Scientist: The target is a transcriptional regulator from Anoxybacillus.
Target, possibly one domain of the full protein: MKFASKSEEIKFYVLEFLADGQEHSREEIKEYVMKRASHSDFTEGTFAGSLYDLAQRKKIESVRRGVYRINDIRNQDAHHKDYDPQKETLHDKCVAILNNTIKELRQTANEIDILDVSQEDLRLITQIKEVISSLQRHIQSFEK
Starting nanobody, our first template: EVQLVESGGGLVQAGGSLRLSCVASGITIYFLPIAWYRQPPGNERDWVATISDEFIKYADSVKGRFTVSRDNAKNTLYLQMNSLEPEDTATYYCWDPINQIWGQGTLVTVSS

A model of the two together, with the target as the first chain:
């Protein structure tokens, strides 16, 4: 099956793996997704963002640090069953790209040595922070 | 509009067999992982089996006795249950974890 994005593919296989209702470590989940997905080169950020989104939408739950299972409280929330992988949206693709971009911008800004930073570098760091803040606002508006 | 409807439950003697059906509408199940769960009276739901396009997995308690199959032309999932034991008494559900859709369930009672 072809997926519209790396995030859609990751989420599909995460849910497939957790369909047994058992607790699984983050590492077990990642290994399964890497084996099944055609995009074994996905970044840690894309994988982490996909788990975060599934948990935020109450599709999975973190039982404890680094351990997940399917969220089965859905008997009370039957009306929240709107997720459809065939309807993988531009929204999911954009969120994954933006989260990964934020991660890379933060990492780049953190590489600057504060004791040897130029005025131009300080200006650039400020601009990067503004871009990150803007991207975060857009991500939040996409979820509404 | 998306529905899963189970059927085929009933009363059966220990050692007997039943075949359950799960008919899907509003979605095509061929690509989707679909699971069977069961809920014994007064207990929480237990995983029974999962079928996907690449694998079929079973809970240890049912391995060798239960078989899942799929008829894509009928958009239907089957659970063949053999060598039934009183402990298999439960309401059986099919579940689409991707769309998070449960069926209404079908009751299986195994008498000794």
Numbering is sequential along each chain, and every structure and outcome here is a computed prediction, not an assay result. The first variant has two swaps: phenylalanine 55 to histidine in CDR2, where Phe55 packs against the target's Glu16 and Tyr32, and isoleucine 98 to glutamine in CDR3, where Ile98 covers the target's Phe12 and Leu15. What happens?

Colleague: It is a poorer predicted binder, so the template stays. His55 trades its old partners for a hydrogen bond to the target's Arg36. Gln98 keeps Phe12 and Leu15 and adds hydrogen bonds, while the pose shifts and Glu54 lets go of Arg36. Contacts are swapped as much as lost, so they don't explain the drop.

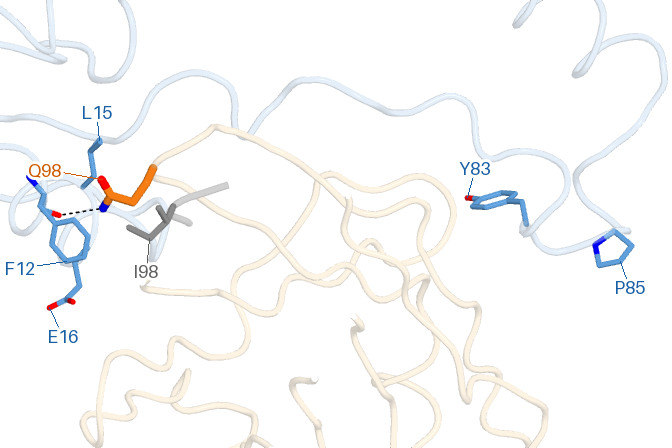
Isoleucine 98 to glutamine, with the old side chain gray, the new one orange, and target residues including Phe12, Leu15 and Glu16 blue. Here and below, any dashes link polar atoms that lie close in one sampled model; the text follows the consensus of the predictions, so the two can differ.

Scientist: Next, proline 33 to serine in CDR1 and asparagine 99 to serine in CDR3. Pro33 rests on the target's Phe12 and Glu16; Asn99 has no steady partner.

Colleague: Predicted affinity decreases sharply, and the template is unchanged. The model finds no placement it trusts, so there are no new contacts to read. Serine is small and polar, which probably suits Phe12 less well than proline does.

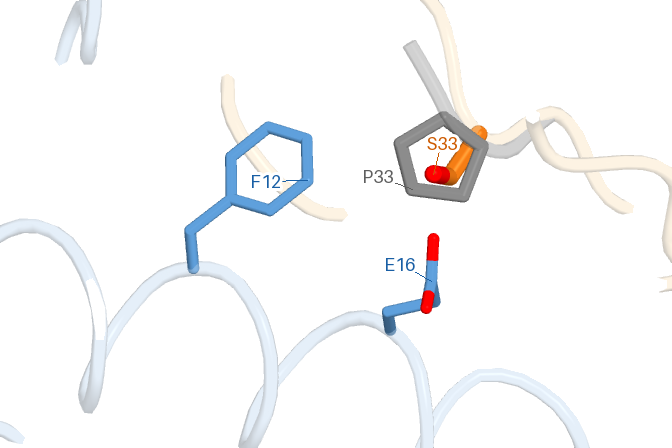
Proline 33 to serine, laid onto the template's pose, with the target's Phe12 and Glu16.

Scientist: Now two CDR3 swaps: proline 97 to tyrosine and asparagine 99 to glutamate. Pro97 sits against the target's Ala19, and Asn99 again touches nothing steadily.

Colleague: This variant scores far below the template, which we keep. Its pose is unreliable too. Tyrosine is much larger than proline and may not fit where Pro97 sat, though Glu99 could share the blame.

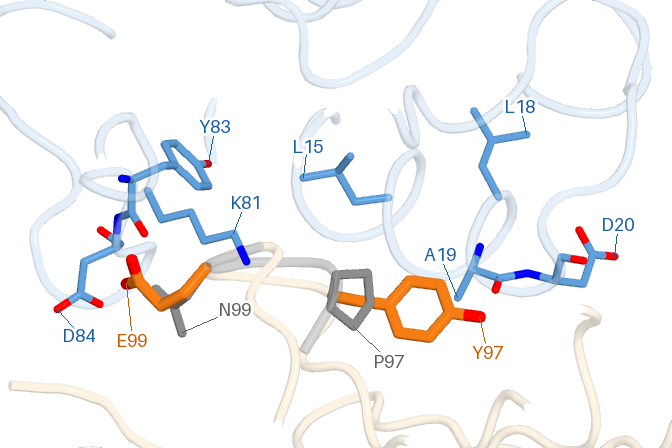
Proline 97 to tyrosine and asparagine 99 to glutamate, laid onto the template's pose, near the target's Ala19 and Asp20.

Scientist: What about aspartate 53 to asparagine in CDR2, with glutamine 100 to asparagine in CDR3? Asp53 forms a salt bridge with the target's Arg36 but also lies near its Glu16, a like charge. Gln100 packs on the target's Lys59.

Colleague: The pair is predicted to be beneficial and becomes the new template. Neither asparagine holds a steady contact, so the gain isn't in what they touch. Relief from the repulsion between Asp53 and Glu16 is a plausible reason, but the swaps came together.

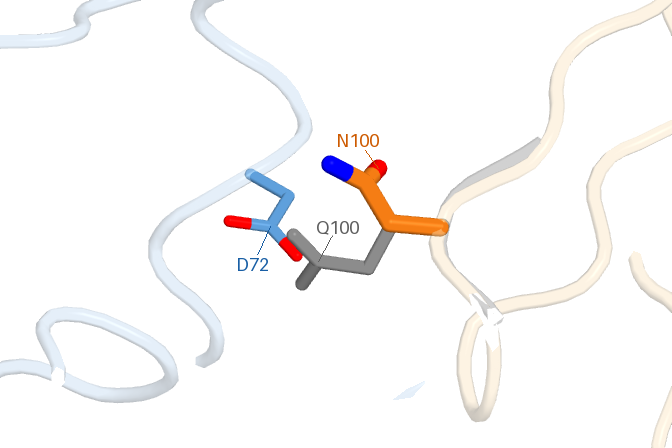
Glutamine 100 to asparagine, with the old binder laid onto the new pose, near the target's Asp72.

Scientist: From there, three swaps: leucine 32 to arginine in CDR1, phenylalanine 55 to serine, and asparagine 100 to glutamine. Leu32 only grazes the target's Phe12, Phe55 packs on Glu16 and Tyr32, and Asn100 has no steady contact.

Colleague: It is far inferior by the score, so the template holds. No dependable pose emerges. Serine lacks the aromatic ring that Phe55 lays on the target, a likely cost, but nothing separates the three.

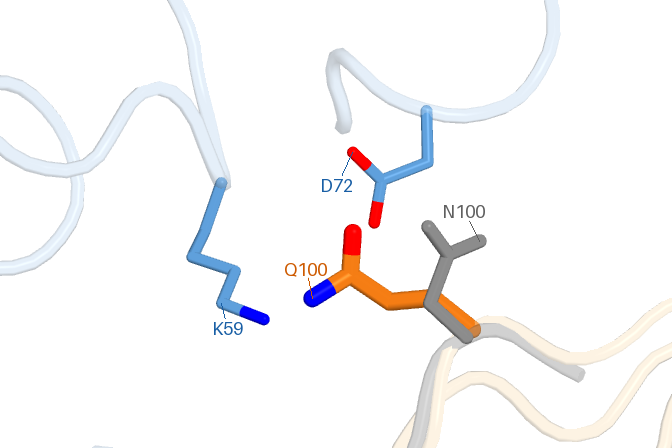
Asparagine 100 to glutamine, laid onto the template's pose, near the target's Lys59 and Asp72.

Scientist: Suppose asparagine 53 goes back to aspartate while phenylalanine 55 becomes histidine. Asn53 has no steady partner, and Phe55 still covers the target's Glu16 and Tyr32.

Colleague: That is predicted to be strongly deleterious, and the template remains. The binding pose can't be trusted. Restoring an acid near Glu16 may bring back the charge repulsion, though His55 changes at the same time.

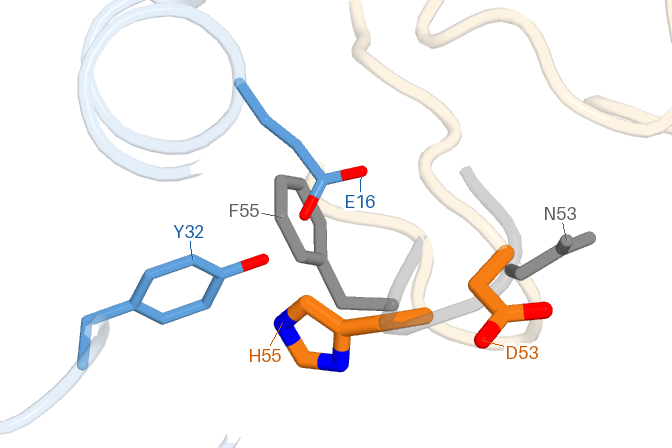
Asparagine 53 to aspartate and phenylalanine 55 to histidine, laid onto the template's pose, with the target's Glu16 and Tyr32.

Scientist: Then leucine 32 to tyrosine and alanine 35 to glycine, both in CDR1, with isoleucine 101 to phenylalanine in CDR3. Leu32 and Ala35 make only slight contact, with the target's Phe12 and Ala19 respectively; Ile101 makes none that lasts.

Colleague: Predicted affinity decreases by a wide margin; the template stands. Tyr32 does gain packing on the target's Met1 and Phe12, but Gly35 and Phe101 touch nothing steadily. The binder's Tyr37 also loses its hydrogen bond to the backbone of the target's Gly21, which may be part of the cost.

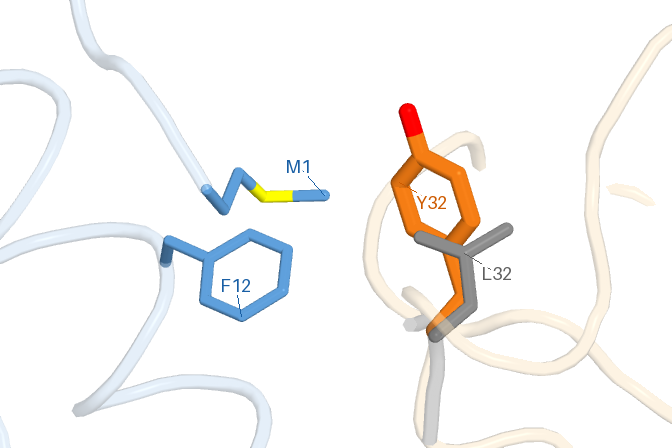
Leucine 32 to tyrosine, with the old binder laid onto the new pose, near the target's Met1 and Phe12.

Scientist: Another triple: proline 33 to isoleucine, lysine 57 to arginine in CDR2, and isoleucine 98 to glutamine. Pro33 packs on the target's Phe12 and Glu16, Lys57 brushes Phe17, and Ile98 covers Phe12 and Leu15.

Colleague: This one scores above the template and replaces it. Ile33 adds Leu15 to its partners. Arg57 packs on the target's Phe17 and Asp20, bonds to Phe17's backbone and forms a salt bridge with Asp20. Gln98 keeps Phe12, and its own backbone bonds to Lys59. The pose shifts, costing Glu54 its salt bridge with Arg36. Arg57's pairing with an opposite charge probably helps, but no swap can be credited alone.

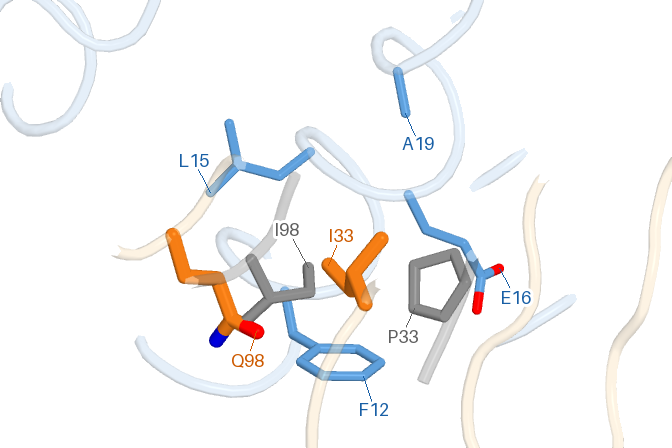
Proline 33 to isoleucine and isoleucine 98 to glutamine, near the target's Phe12, Leu15 and Glu16.

Scientist: On that template, isoleucine 33 to tyrosine, proline 97 to glycine and glutamine 98 to glycine. Ile33 packs on the target's Phe12, Leu15 and Glu16, Pro97 now on Ile70, and Gln98 on Phe12.

Colleague: It is a much poorer predicted binder, and we keep the template. The model can't settle on a pose. Glycine has no side chain to pack with, so two contacts are probably weakened at once, while Tyr33 is an untested share of the loss.

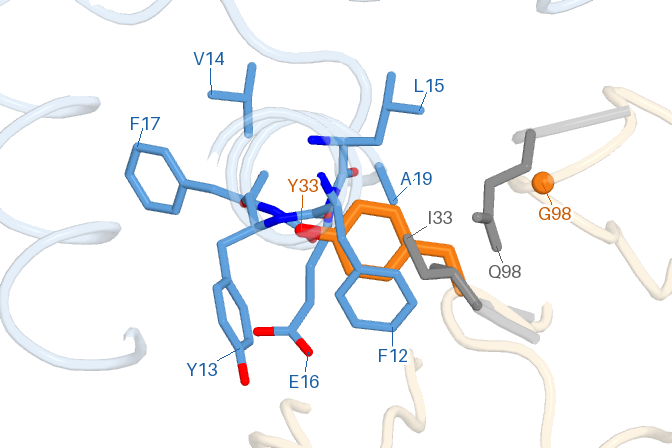
Isoleucine 33 to tyrosine and glutamine 98 to glycine, laid onto the template's pose, near the target's Phe12, Leu15 and Glu16.

Scientist: Next, two CDR2 swaps: phenylalanine 55 to valine and arginine 57 to proline. Phe55 now packs on the target's Glu16, Tyr32 and Arg36; Arg57 holds Asp20 and Phe17.

Colleague: Far below the template by the score, so nothing carries forward. No pose is reliable. Proline carries no charge to pair with Asp20, and valine has no ring; either could matter.

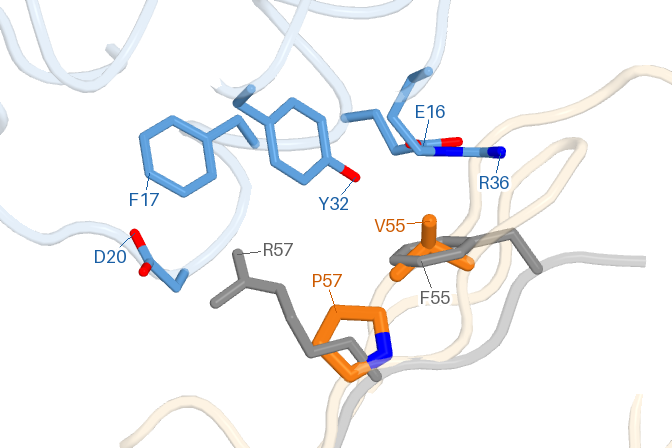
Phenylalanine 55 to valine and arginine 57 to proline, laid onto the template's pose, near the target's Glu16, Asp20 and Arg36.

Scientist: And with threonine at 55 instead, keeping arginine 57 to proline? The residues being replaced have the same contacts as before.

Colleague: Again the variant is predicted to be heavily deleterious, with no believable pose, and the template is retained. Threonine also lacks a ring, and Pro57 is present both times, so the two variants can't tell us which position matters more.

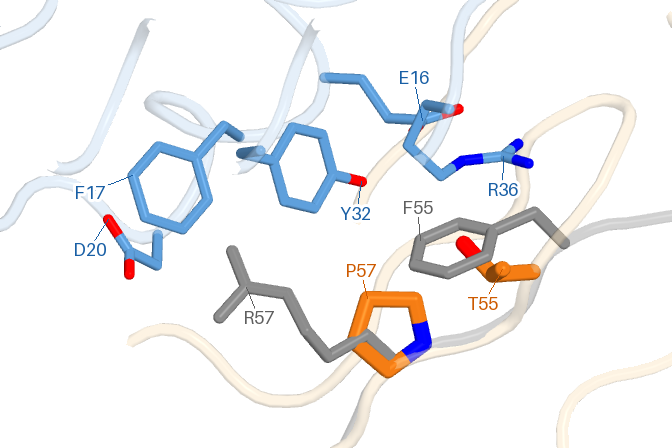
Phenylalanine 55 to threonine and arginine 57 to proline, laid onto the template's pose, near the target's Glu16, Asp20 and Tyr32.

Scientist: Try isoleucine 29 to leucine in CDR1, which has no steady contact, with phenylalanine 55 to histidine. Phe55 still covers the target's Glu16, Tyr32 and Arg36.

Colleague: The pair is predicted to be neutral, and the template is left as it is. Leu29 stays free of the target. His55 gives up Glu16 and Tyr32 but packs on Arg36 and hydrogen-bonds to it. Being both aromatic and polar, histidine may make up for what it loses.

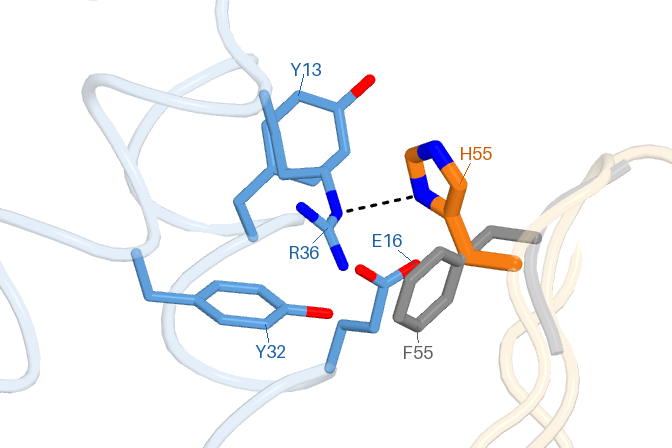
Phenylalanine 55 to histidine, near the target's Glu16, Tyr32 and Arg36.

Scientist: Now phenylalanine 31 to leucine in CDR1 and asparagine 100 to aspartate. Phe31 just reaches the target's Phe12, and Asn100 packs on its Asp72.

Colleague: Predicted affinity decreases, so the template isn't replaced. Leu31 keeps the same faint touch. Asp100 leaves Asp72 and only skims the target's Gln76, perhaps because two negative charges repel.

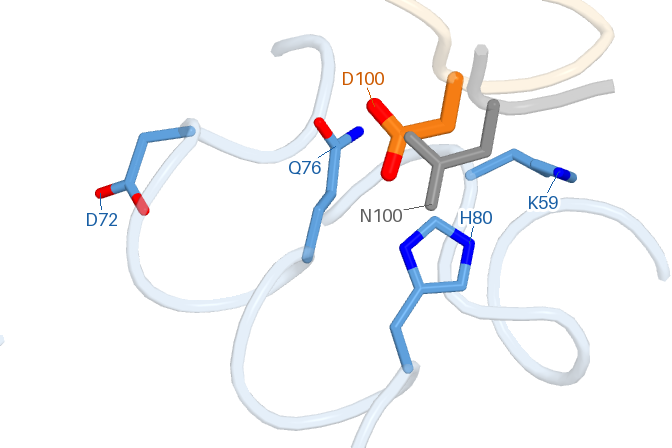
Asparagine 100 to aspartate, near the target's Asp72 and Gln76.

Scientist: Three more: isoleucine 33 to methionine, threonine 50 to tyrosine in CDR2, and proline 97 to leucine. Ile33 packs on the target's Phe12, Leu15 and Glu16, Thr50 lightly meets Glu16 and Ala19, and Pro97 sits on Ile70.

Colleague: It is greatly inferior by the score; the template stays put. Met33 keeps all three partners, Tyr50 packs on Glu16 and Ala19, and Leu97 on Ala19 and Ile70. Yet the pose shifts, Ser52 loses Phe12 and Glu16, and Phe55 loses Tyr32. The added bulk of Tyr50 may push those neighbors away, but the bundle hides the cause.

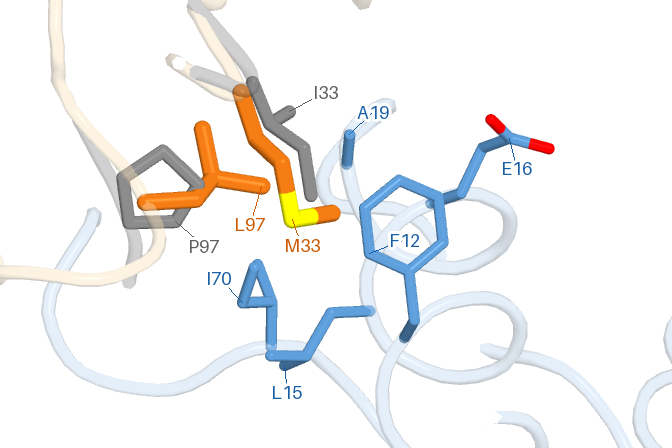
Isoleucine 33 to methionine and proline 97 to leucine, with the old binder laid onto the new pose, near the target's Phe12, Leu15 and Ile70.

Scientist: What if arginine 57 becomes isoleucine, tryptophan 95 in CDR3 becomes leucine, and asparagine 100 becomes tyrosine? Arg57 pairs with the target's Asp20, Trp95 packs on Ile70, Asp72 and Ile73, and Asn100 on Asp72.

Colleague: The predicted loss is large, and the template survives. No pose earns confidence. Isoleucine can't pair with Asp20's charge, and leucine is smaller than tryptophan, so both probably cost something.

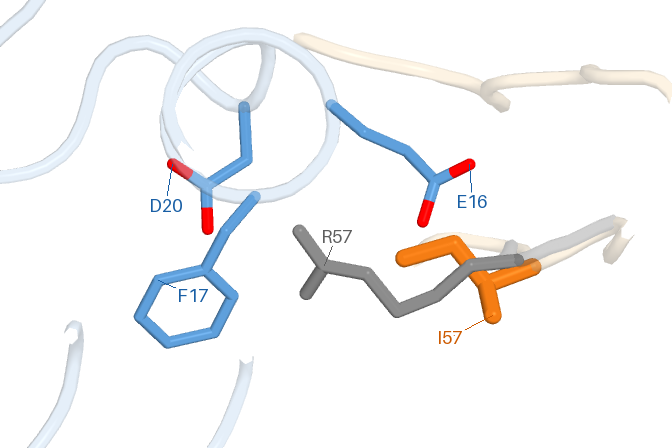
Arginine 57 to isoleucine, laid onto the template's pose, near the target's Glu16, Phe17 and Asp20.

Scientist: A gentler pair: isoleucine 33 to valine and phenylalanine 55 to tyrosine. Ile33 touches the target's Phe12, Leu15 and Glu16; Phe55 touches Glu16, Tyr32 and Arg36.

Colleague: Even so, it scores below the template, which we hold. Tyr55 keeps every partner, while Val33 loses Leu15. Valine's smaller side chain is a reasonable suspect, though Tyr55 isn't cleared.

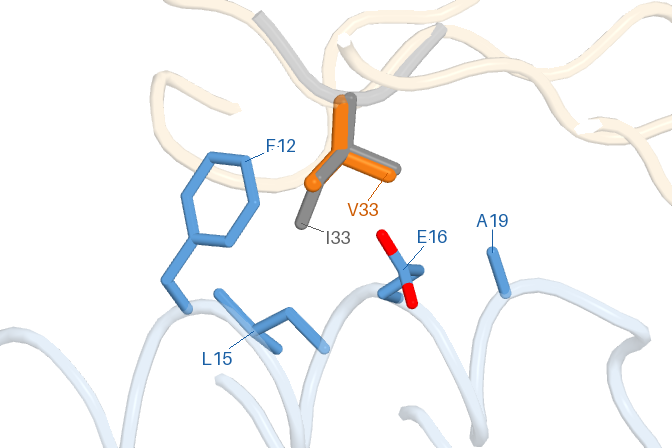
Isoleucine 33 to valine, with the old binder laid onto the new pose, near the target's Phe12, Leu15 and Glu16.

Scientist: Then serine 52 to arginine in CDR2 and asparagine 100 to arginine. Ser52 packs on the target's Phe12 and hydrogen-bonds to Glu16; Asn100 packs on Asp72.

Colleague: It is a far poorer predicted binder, so the template endures. On paper the contacts grow: Arg52 forms a salt bridge with Glu16, and Arg100 forms one with Asp72, packs on Lys59 and bonds to the backbone of the target's own Arg57. The contacts don't explain this fall.

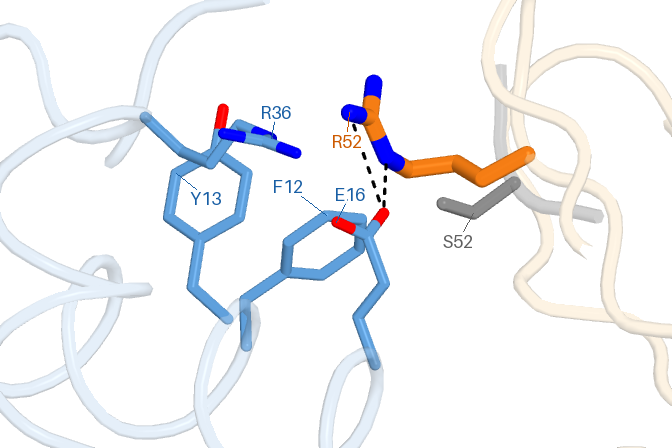
Serine 52 to arginine, near the target's Phe12, Glu16 and Arg36.

Scientist: And serine 52 to histidine with phenylalanine 55 to aspartate? Ser52 has the same two partners, Phe12 and Glu16, and Phe55 its usual three.

Colleague: Predicted affinity decreases markedly, and the template is kept. His52 holds on to Phe12 and Glu16. Asp55 forms a salt bridge with Arg36 but loses Glu16 and Tyr32, and the pose shifts. The missing aromatic ring is a likely cost, with His52 a possible contributor.

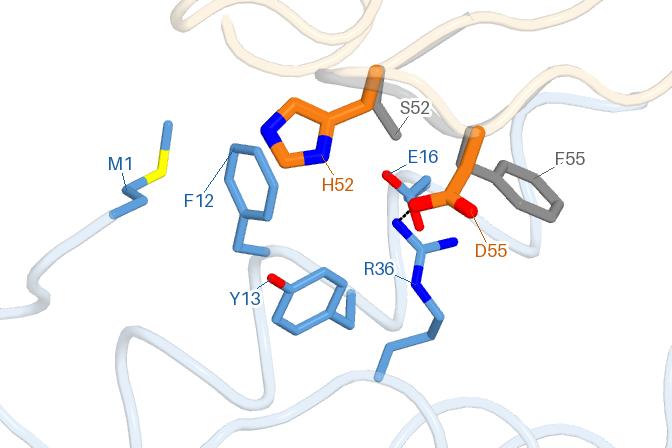
Serine 52 to histidine and phenylalanine 55 to aspartate, with the old binder laid onto the new pose, near the target's Phe12, Glu16 and Arg36.

Scientist: So which design is best overall?

Colleague: The one carrying isoleucine 33, asparagine 53, arginine 57, glutamine 98 and asparagine 100. It scores far above the starting design, with a confident predicted interface.
Best design: EVQLVESGGGLVQAGGSLRLSCVASGITIYFLIIAWYRQPPGNERDWVATISNEFIRYADSVKGRFTVSRDNAKNTLYLQMNSLEPEDTATYYCWDPQNNIWGQGTLVTVSS

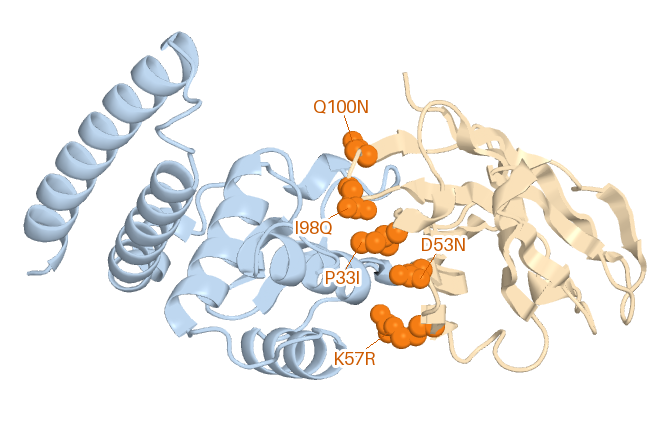
The whole complex, target pale blue and binder pale orange, with side chains that differ from the start as orange spheres.

Scientist: What does this target want from a binder?

Colleague: The predictions favor a greasy, mid-sized side chain at 33, against the target's Phe12, Leu15 and Glu16. Isoleucine is the best seen; serine, tyrosine, methionine and valine all came in losing bundles.

At 55 they favor an aromatic ring beside Glu16, Tyr32 and Arg36. Phenylalanine is the safe choice and histidine was neutral once, while serine, valine, threonine and aspartate all sat in variants that fell far. At 57, arginine suits Asp20; proline and isoleucine went with large losses. At 53, asparagine looks preferable to an acid near Glu16.

In CDR3, they favor keeping Trp95 on Ile70, Asp72 and Ile73, and Pro97 on Ile70. Gln98 works in the best design, though it also appeared in a losing one. Asn100 beside Asp72 outlasted glutamine, aspartate, tyrosine and arginine, always in mixed variants. Small Ser52 is worth keeping, since arginine and histidine there accompanied steep drops despite good-looking contacts. The framework helps too: Tyr37 bonds to the backbone of Ala19, Asp20 and Gly21, and Trp47 packs on Asp20.

What to avoid, then, is acids facing Glu16 or Asp72, loss of the ring at 55 or the charge at 57, and trusting a new salt bridge by itself. Because the swaps came in groups, each of these remains a lead, not a proven rule.